# Designing a minibinder for the bacterial ribonuclease P protein component

Target sequence: MSPAAGKPPVPGSRHTLPKSERIRRRSEFSALFESGRRIHTGSLTVILGRNPSGTRRLGLVVGRRVAKTAVRRNRMKRLLREFFRLNKHRLPASQDILIVARKDFSSMKCQDLCGELEKALAGRMKA

Starting binder: EEPRFTTRIFQAARDSYQELRKRGFSPDEIMRILRAIFSRYFGPKYRDLIDMVLAILEELFENE

Here is the predicted structure of the unmutated complex.
């Protein structure tokens, strides 16, 4: 179901990251997958690499096989963007992080998802 | 895990995706074809790797 028809579309929700904090180019995704360090969890694969831009950047992959509806996929992306926004200061400078969903966690409590990400990033993120 | 193996699978899937696009297949058709071929070829042991590779390809080409 689309957003309510009585409101104008608002691109860039309150959880949208600036473009400078997003991994956007195909070559950047490919390079990160090919050379990045992979950390597997029950719900996610986290792939870590460095970038030349001096910022922390996030890439998200939520496939249609993992979550069948766009509503669920967008919710999953929103949860991951929120984790990144709240925790990016704890990552090394110039860090790229690519998060690939392995399961539909759209109904998971934020606390549980955050805990899973904290475990995956243990030793690579400041307290 | 051996980076060369997973990298080779990713590159093969990417090249196959691009070739099938040239032949006129839709992204959805390509995902079904590649999943079937790679699942049959590598078997269930590599399901998680195949799922990850194809999800990344889906994201890359749908944002392009």
């Amino acid at each position: 179901m689309s957003p309510a028809a009585g409101k104008p579309p608002v691109p860039g929700s309150r959880h949208t990251l600036p473009k400078s904090e997003r991994i956007r180019r195909r070559s950047e995704f490919s390079a990160l997958f090919e050379s990045g360090r992979r950390i597997h969890t029950g719900s996610l694969t986290v792939i870590l690499g460095r970038n030349p831009s001096g910022t922390r950047r996030l890439g998200l992959v939520v496939g249609r096989r993992v979550a069948k509806t766009a509503v669920r996929r967008n919710r999953m992306k929103r949860l991951l963007r929120e984790f990144f926004r709240l925790n990016k200061h704890r990552l090394p400078a110039s860090q790229d992080i690519l998060i690939v969903a392995r399961k539909d966690f759209s109904s998971m409590k934020c606390q549980d998802l955050c805990g899973e990400l904290e475990k995956a990033l243990a030793g690579r993120m400041k307290a | 895990e051996e980076p060369r193996f997973t990298t080779r699978i990713f590159q093969a899937a990417r090249d196959s995706y691009q070739e099938l696009r040239k032949r006129g297949f839709s992204p959805d058709e390509i995902m079904r074809i590649l999943r079937a071929i790679f699942s049959r070829y590598f078997g269930p042991k590599y399901r998680d790797l195949i799922d990850m590779v194809l999800a990344i390809l889906e994201e890359l080409f749908e944002n392009e």

All structures and binding outcomes here are computed predictions, with no affinity measurements behind them.

## Trial 1: T to I at position 7, E to Q at position 62

Q: Binder T7 (helix 1) rests against target E34, and binder E62 (loop) forms a salt bridge with target R64. Claim: this variant and the reference, for now the starting design, are predicted to bind about equally. True or false?

A: True, so the reference stays. Binder I7 still meets target E34, while neutral Q62 gives up the salt bridge. That bridge may matter little, or a new contact between binder M52 and target R38 may offset it.

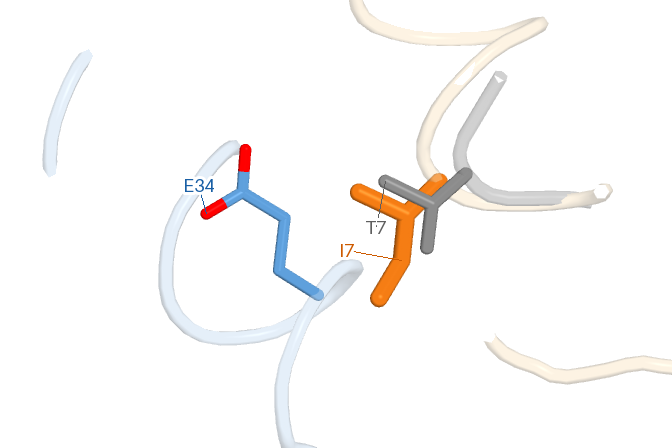
T to I at position 7 beside target E34, with the old side chain gray, the new one orange and target residues blue. Here and below, any dashes link polar atoms that lie close in one sampled model; the discussion ignores those that don't recur across predictions.

## Trial 2: P to D at position 3, I to M at position 56

Q: Binder P3 (helix 1) makes no lasting contact, and I56 (helix 3) touches target F33 and V61. Do these replacements favour or disfavour predicted binding?

A: They strongly favour it, and this variant becomes the reference. Binder D3 gains a salt bridge and a backbone hydrogen bond with target R38. Binder M56 extends its reach to target F29 and L98. Charge pairing and a flexible side chain that fills the hydrophobic patch could both contribute.

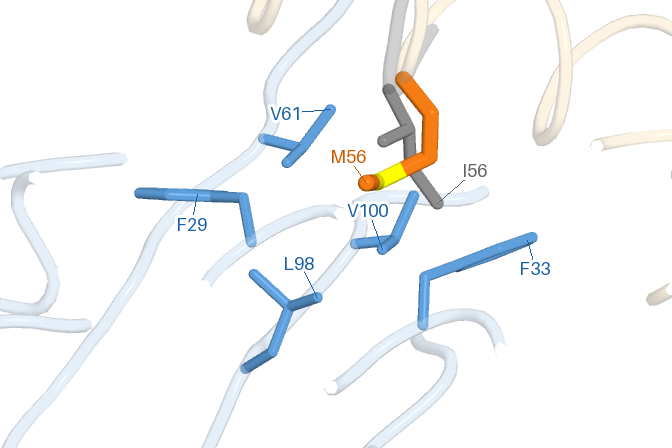
I to M at position 56, with target F29, F33, V61, L98 and V100.

## Trial 3: T to E at position 6, E to L at position 59, F to L at position 61

Q: Binder T6 (helix 1) touches target F33 and R38. In binder helix 3, E59 meets target F29 and V61, and F61 grazes target R26. True or false: these replacements weaken predicted binding.

A: True, by a wide margin, so they are dropped. Binder E6 pairs with target R38 but leaves F33. Binder L59 keeps the old contacts, L61 makes none, and E58 loses its hydrogen bond to the backbone of target R64. The losses may outweigh the new charge pair.

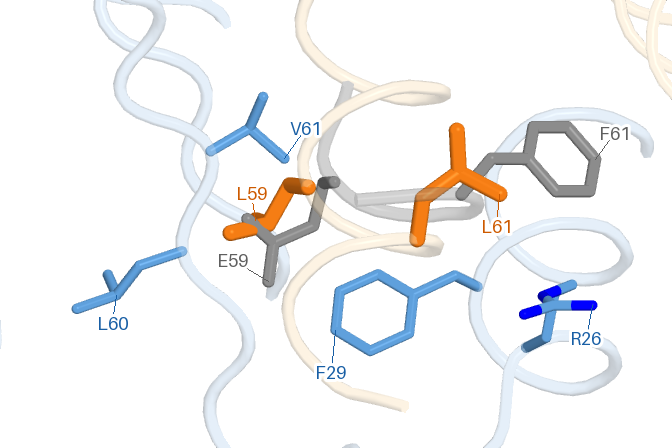
E to L at position 59 and F to L at position 61, with target R26, F29, L60 and V61.

## Trial 4: F to I at position 10, L to R at position 60

Q: Binder F10 (helix 1) lies against target S30, F33 and E34. Binder L60 (helix 3) touches target R26 and makes a backbone hydrogen bond with it. Would ordering this variant give me a better predicted binder?

A: No, a much worse one, and the reference stands. Binder I10 keeps the same neighbours, but R60 loses contact and the binder settles differently. Repulsion between the new arginine and target R26 is plausible, though the smaller residue at position 10 may also hurt.

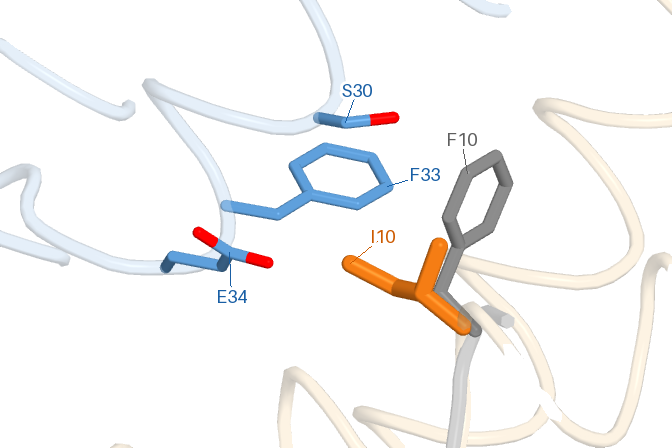
F to I at position 10 with target S30, F33 and E34, the old binder overlaid on the new pose.

## Trial 5: Q to E at position 11, E to D at position 64

Q: Binder Q11 (helix 1) hydrogen-bonds to target E34, while the binder's terminal E64 has no regular partner. Claim: this variant and the reference are predicted to bind about equally. True or false?

A: False; predicted binding is far worse, and the variant is discarded. Binder D64 gains a salt bridge with target R26, but E11 puts a negative charge beside target E34. Exchanging a hydrogen bond for repulsion is the likely cost.

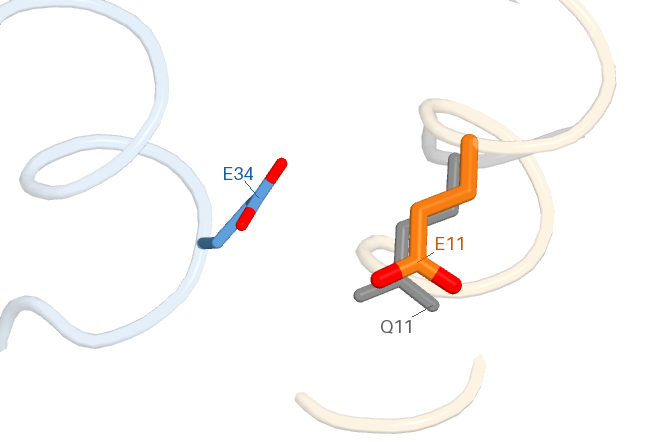
Q to E at position 11, beside target E34.

## Trial 6: M to F at position 56, E to D at position 64

Q: Binder M56 sits among target F29, F33, V61 and L98, and binder E64 is unengaged. Do these replacements favour or disfavour predicted binding?

A: They disfavour it, and neither is kept. Binder F56 adds target S30, and binder D64 pairs with target R26, but binder E58 loses its hydrogen bond to the backbone of target R64. The rigid ring may fit less comfortably than methionine despite touching more.

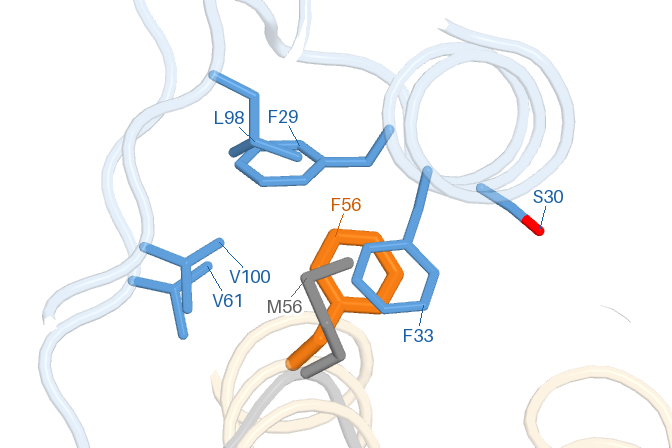
M to F at position 56, with target F29, S30, F33, V61, L98 and V100.

## Trial 7: R to F at position 14, R to Q at position 35, E to V at position 64

Q: Binder R14 (helix 1) forms a salt bridge with target E34. Binder R35 (helix 2) lies against the like-charged target R65, and binder E64 is free. True or false: these replacements weaken predicted binding.

A: True, greatly, so the reference stays. The binder repositions, bringing its F14 against target R26, while its Q35 and V64 find no partner. Losing the positive charge opposite target E34 probably outweighs any relief from repulsion at target R65.

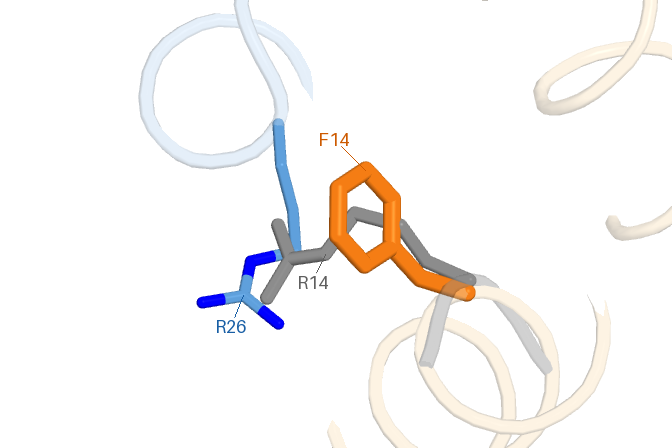
R to F at position 14 with target R26, the old binder overlaid on the new pose.

## Trial 8: E to N at position 59, E to D at position 64

Q: Binder E59 touches target F29 and V61, and binder E64 has no stable contact. Would ordering this variant give me a better predicted binder?

A: Yes, and it becomes the reference. Binder N59 keeps target V61, and binder D64 bridges to target R26. A small, neutral polar residue may suit the edge of the hydrophobic patch. Since D64 also appears in trials 5 and 6, its bridge alone does not guarantee a gain.

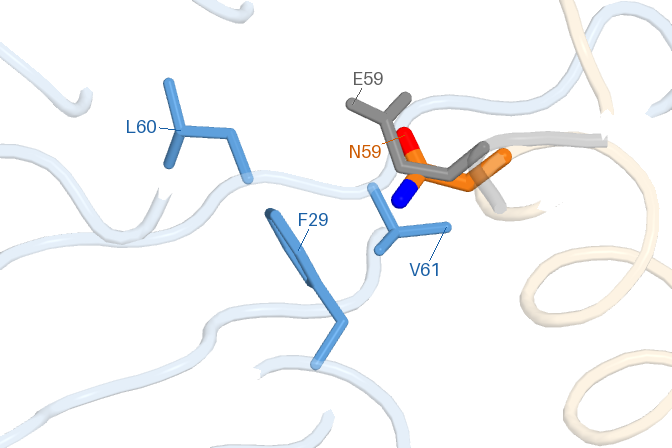
E to N at position 59, with target F29, L60 and V61.

## Trial 9: P to F at position 27, D to E at position 48, N to D at position 63

Q: Binder P27 (helix 2) and N63 (loop) do not engage the target, while binder D48 (helix 3) pairs with target R102. Claim: this variant and the reference are predicted to bind about equally. True or false?

A: True, and the reference is unchanged. Binder E48 preserves the salt bridge, F27 brushes target R64, and binder D63 stays free. Binder E62 takes over from E58 in pairing with target R64, so the changes may simply balance.

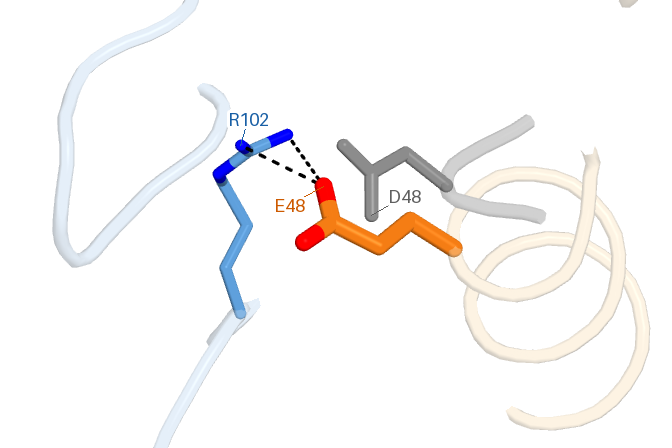
D to E at position 48, beside target R102.

## Trial 10: T to V at position 7, P to F at position 27, D to E at position 48

Q: Binder T7 hydrogen-bonds to target R38 and the backbone of target E34. Binder P27 is free, and D48 pairs with target R102. Do these replacements favour or disfavour predicted binding?

A: They favour it, giving a new reference. Binder V7 touches target E34 without hydrogen bonds, while F27 and E48 behave as in trial 9. Binder D3 trades its bonds with target R38 for one to H40, and binder D51 meets target R65. The comparison with trial 9 points to adding V7 or omitting D63, but the contacts offer no clear explanation.

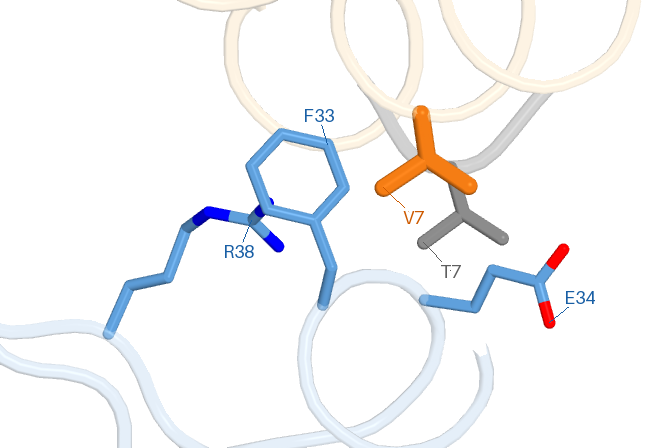
T to V at position 7, with target F33, E34 and R38.

## Trial 11: V to T at position 7, R to A at position 35, D to E at position 64

Q: Binder V7 touches target E34, binder R35 adjoins target R65, and binder D64 pairs with target R26. True or false: these replacements weaken predicted binding.

A: False; predicted binding barely shifts, and the reference remains. Binder T7 regains its hydrogen bond to target R38, binder A35 only skims target R65, and binder E64 keeps the salt bridge. Valine thus seems dispensable at position 7, unless the other replacements compensate.

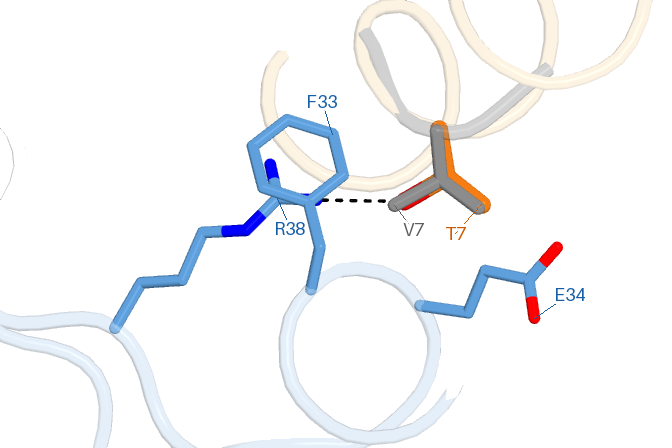
V to T at position 7, with target F33, E34 and R38.

## Trial 12: R to K at position 14, R to A at position 47

Q: Binder R14 pairs with target E34, while binder R47 (helix 3) has no consistent contact. Would ordering this variant give me a better predicted binder?

A: No, an equivalent one, so it is not adopted. Binder K14 keeps the salt bridge and A47 stays free, though binder Q11 loses its hydrogen bond to target E34. Either positive side chain appears to serve at position 14.

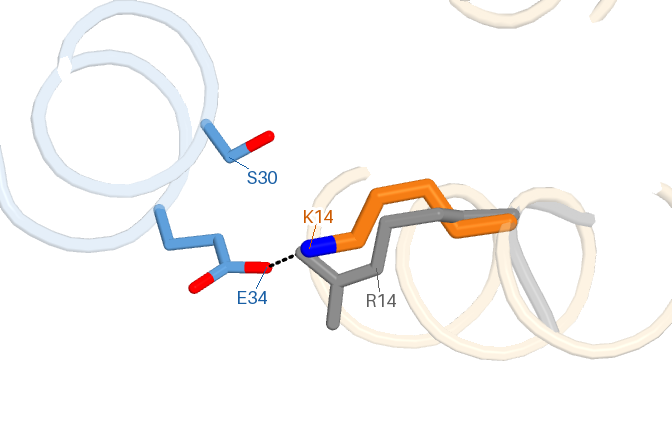
R to K at position 14, with target S30 and E34.

## Trial 13: V to E at position 7, E to G at position 48, L to V at position 60

Q: Binder V7 touches target E34, binder E48 pairs with target R102, and binder L60 holds target R26. Claim: this variant and the reference are predicted to bind about equally. True or false?

A: False; predicted binding is much worse, and the variant is dropped. Binder V60 preserves the old contacts, but E7 brings like charge to target E34 and binder G48 abandons the salt bridge. Both are plausible costs, and glycine may also loosen the helix.

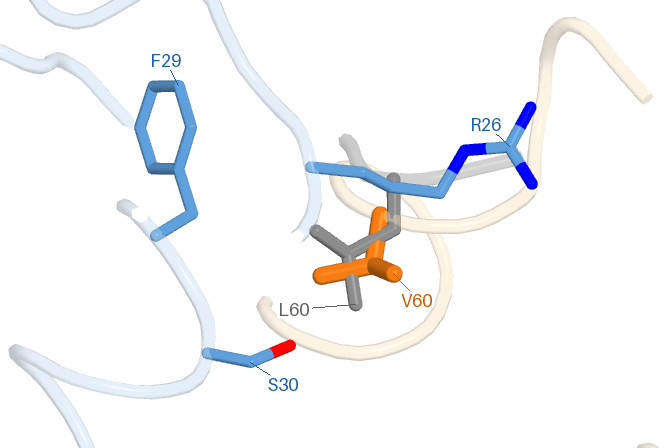
L to V at position 60, with target R26, F29 and S30.

## Trial 14: F to L at position 10, E to D at position 62, D to S at position 64

Q: Binder F10 spans target S30, F33 and E34. Binder E62 and D64 pair with target R64 and R26, respectively. Do these replacements favour or disfavour predicted binding?

A: They strongly disfavour it, and the reference holds. Binder L10 retains only target F33, and both loop salt bridges vanish. Thinner packing and lost charge pairing probably share the blame.

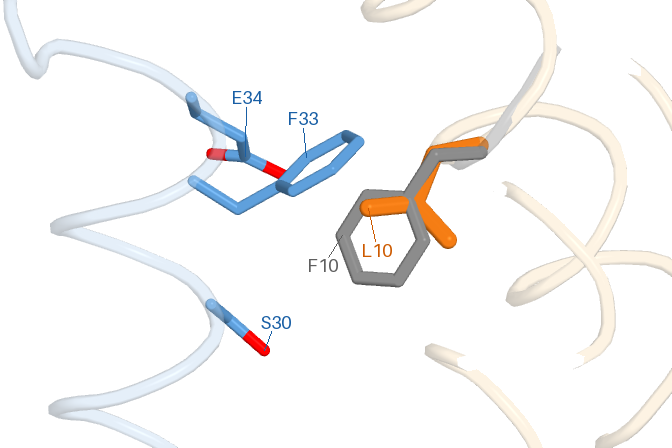
F to L at position 10, with target S30, F33 and E34.

## Trial 15: Q to L at position 11, F to W at position 27, E to P at position 62

Q: Binder Q11 hydrogen-bonds to target E34. Binder F27 brushes target R64, with which binder E62 pairs. True or false: these replacements weaken predicted binding.

A: True, so none is kept. Binder W27 leans more fully on target R64, but L11 cannot hydrogen-bond through its side chain and P62 loses contact. The salt bridges from binder R14 and D64 also disappear. Added packing apparently cannot replace these polar links.

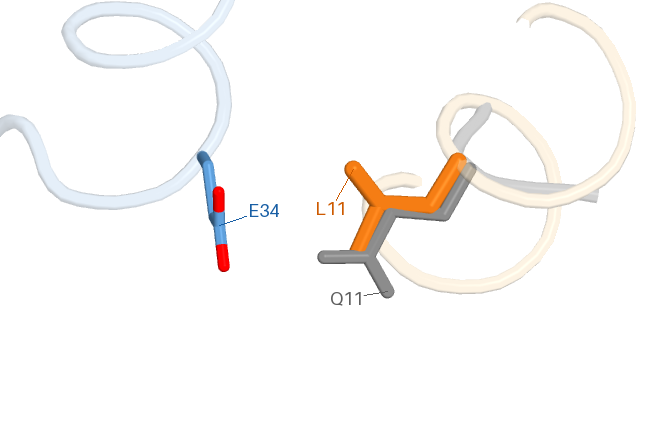
Q to L at position 11, beside target E34.

## Trial 16: R to K at position 14, A to T at position 55, M to F at position 56

Q: Binder R14 pairs with target E34. In binder helix 3, A55 grazes target V61 and G63, and M56 meets target F29, F33 and V61. Would ordering this variant give me a better predicted binder?

A: No, a far worse one, and the reference stays. Binder K14 and T55 keep the old contacts, while F56 adds target L98 and V100. Lysine is tolerated in trial 12, so crowding at positions 55 and 56 is the likelier cause, consistent with trial 6.

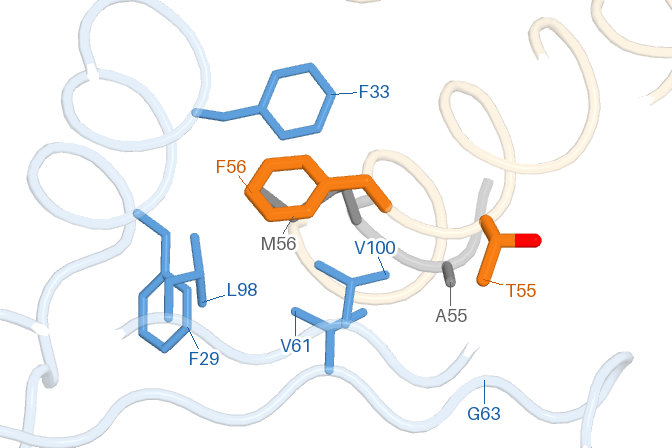
A to T at position 55 and M to F at position 56, with target F29, F33, V61, G63, L98 and V100.

## Trial 17: D to E at position 51, E to P at position 58, L to N at position 60

Q: In binder helix 3, D51 touches target R65, E58 hydrogen-bonds to the backbone of target R64, and binder L60 holds target R26. Claim: this variant and the reference are predicted to bind about equally. True or false?

A: False; predicted binding falls sharply, and the variant is set aside. The binder moves: its E51 keeps target R65, its P58 meets target R26, and its N60 only grazes target L60. Proline removes the hydrogen bond and may distort the helix, while asparagine may be too polar here.

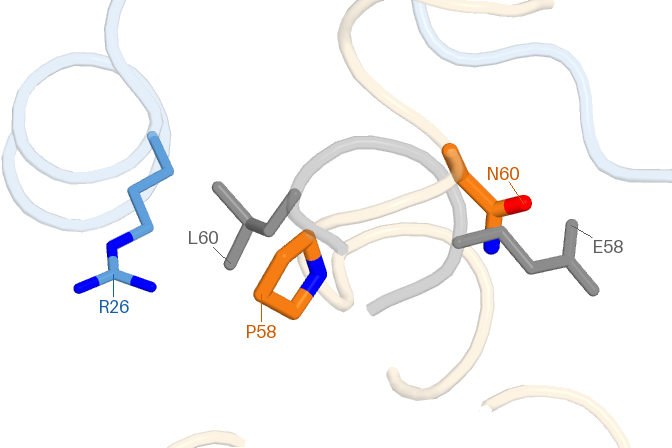
E to P at position 58 and L to N at position 60 with target R26, the old binder overlaid on the new pose.

## Trial 18: R to K at position 14, S to N at position 39

Q: Binder R14 pairs with target E34, and binder S39 (helix 2) makes no lasting contact. Do these replacements favour or disfavour predicted binding?

A: They do neither, so the reference remains. Binder K14 keeps the salt bridge and N39 stays free. Binder Q11 loses its hydrogen bond to target E34, while binder D51 gains a bridge to target R65. Preserving the charge at position 14 again seems sufficient.

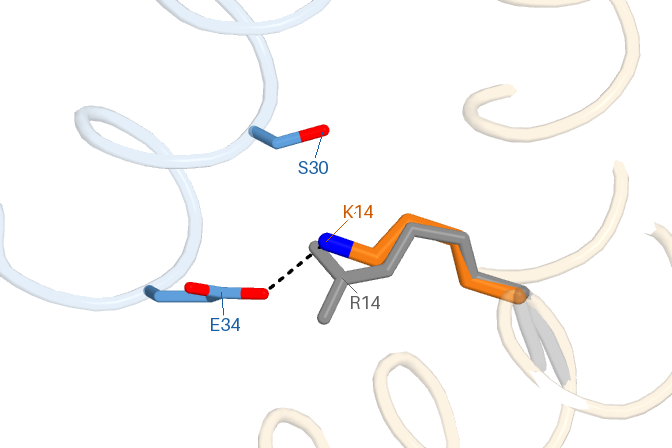
R to K at position 14, with target S30 and E34.

## The final design

The overall best comes from trial 10 and also carries the replacements from trials 2 and 8. It is predicted to bind far better than the starting design, with a confidently modelled interface.

Final binder: EEDRFTVRIFQAARDSYQELRKRGFSFDEIMRILRAIFSRYFGPKYRELIDMVLAMLENLFEND

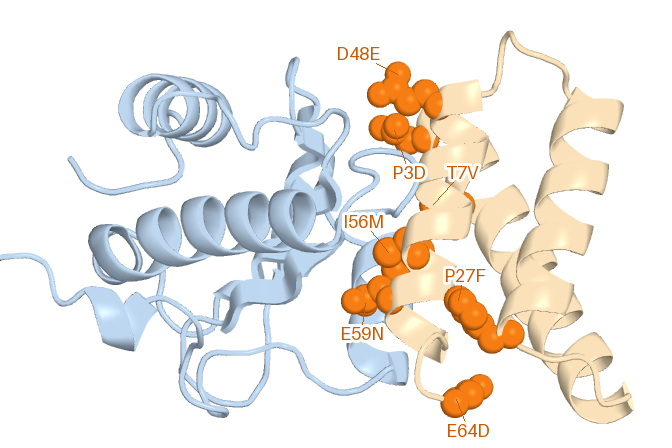
The final complex, with the target pale blue, the binder pale orange and side chains that differ from the start as orange spheres.

## What this target wants

The predictions favour hydrophobic side chains over target F29, F33 and V61: phenylalanine at binder position 10 and methionine at 52 and 56. Beside these, they favour N59 and a leucine at 60 against target R26.

Around that core, the predictions favour complementary polar groups. Target E34 suits arginine or lysine at binder position 14 and glutamine at 11. The target's arginines suit acids: binder 48 for R102, 28 and 58 for R64, and 64 for R26. Binder D3 serves target R38 and H40. Binder positions 39 and 47 appear tolerant.

The predictions argue against acids at binder positions 7 and 11, aliphatic replacements for F10, extra bulk at 55 and 56, charged or polar residues at 60, and glycine or proline in helix 3. Because every trial combines replacements, these single-position preferences remain inferences.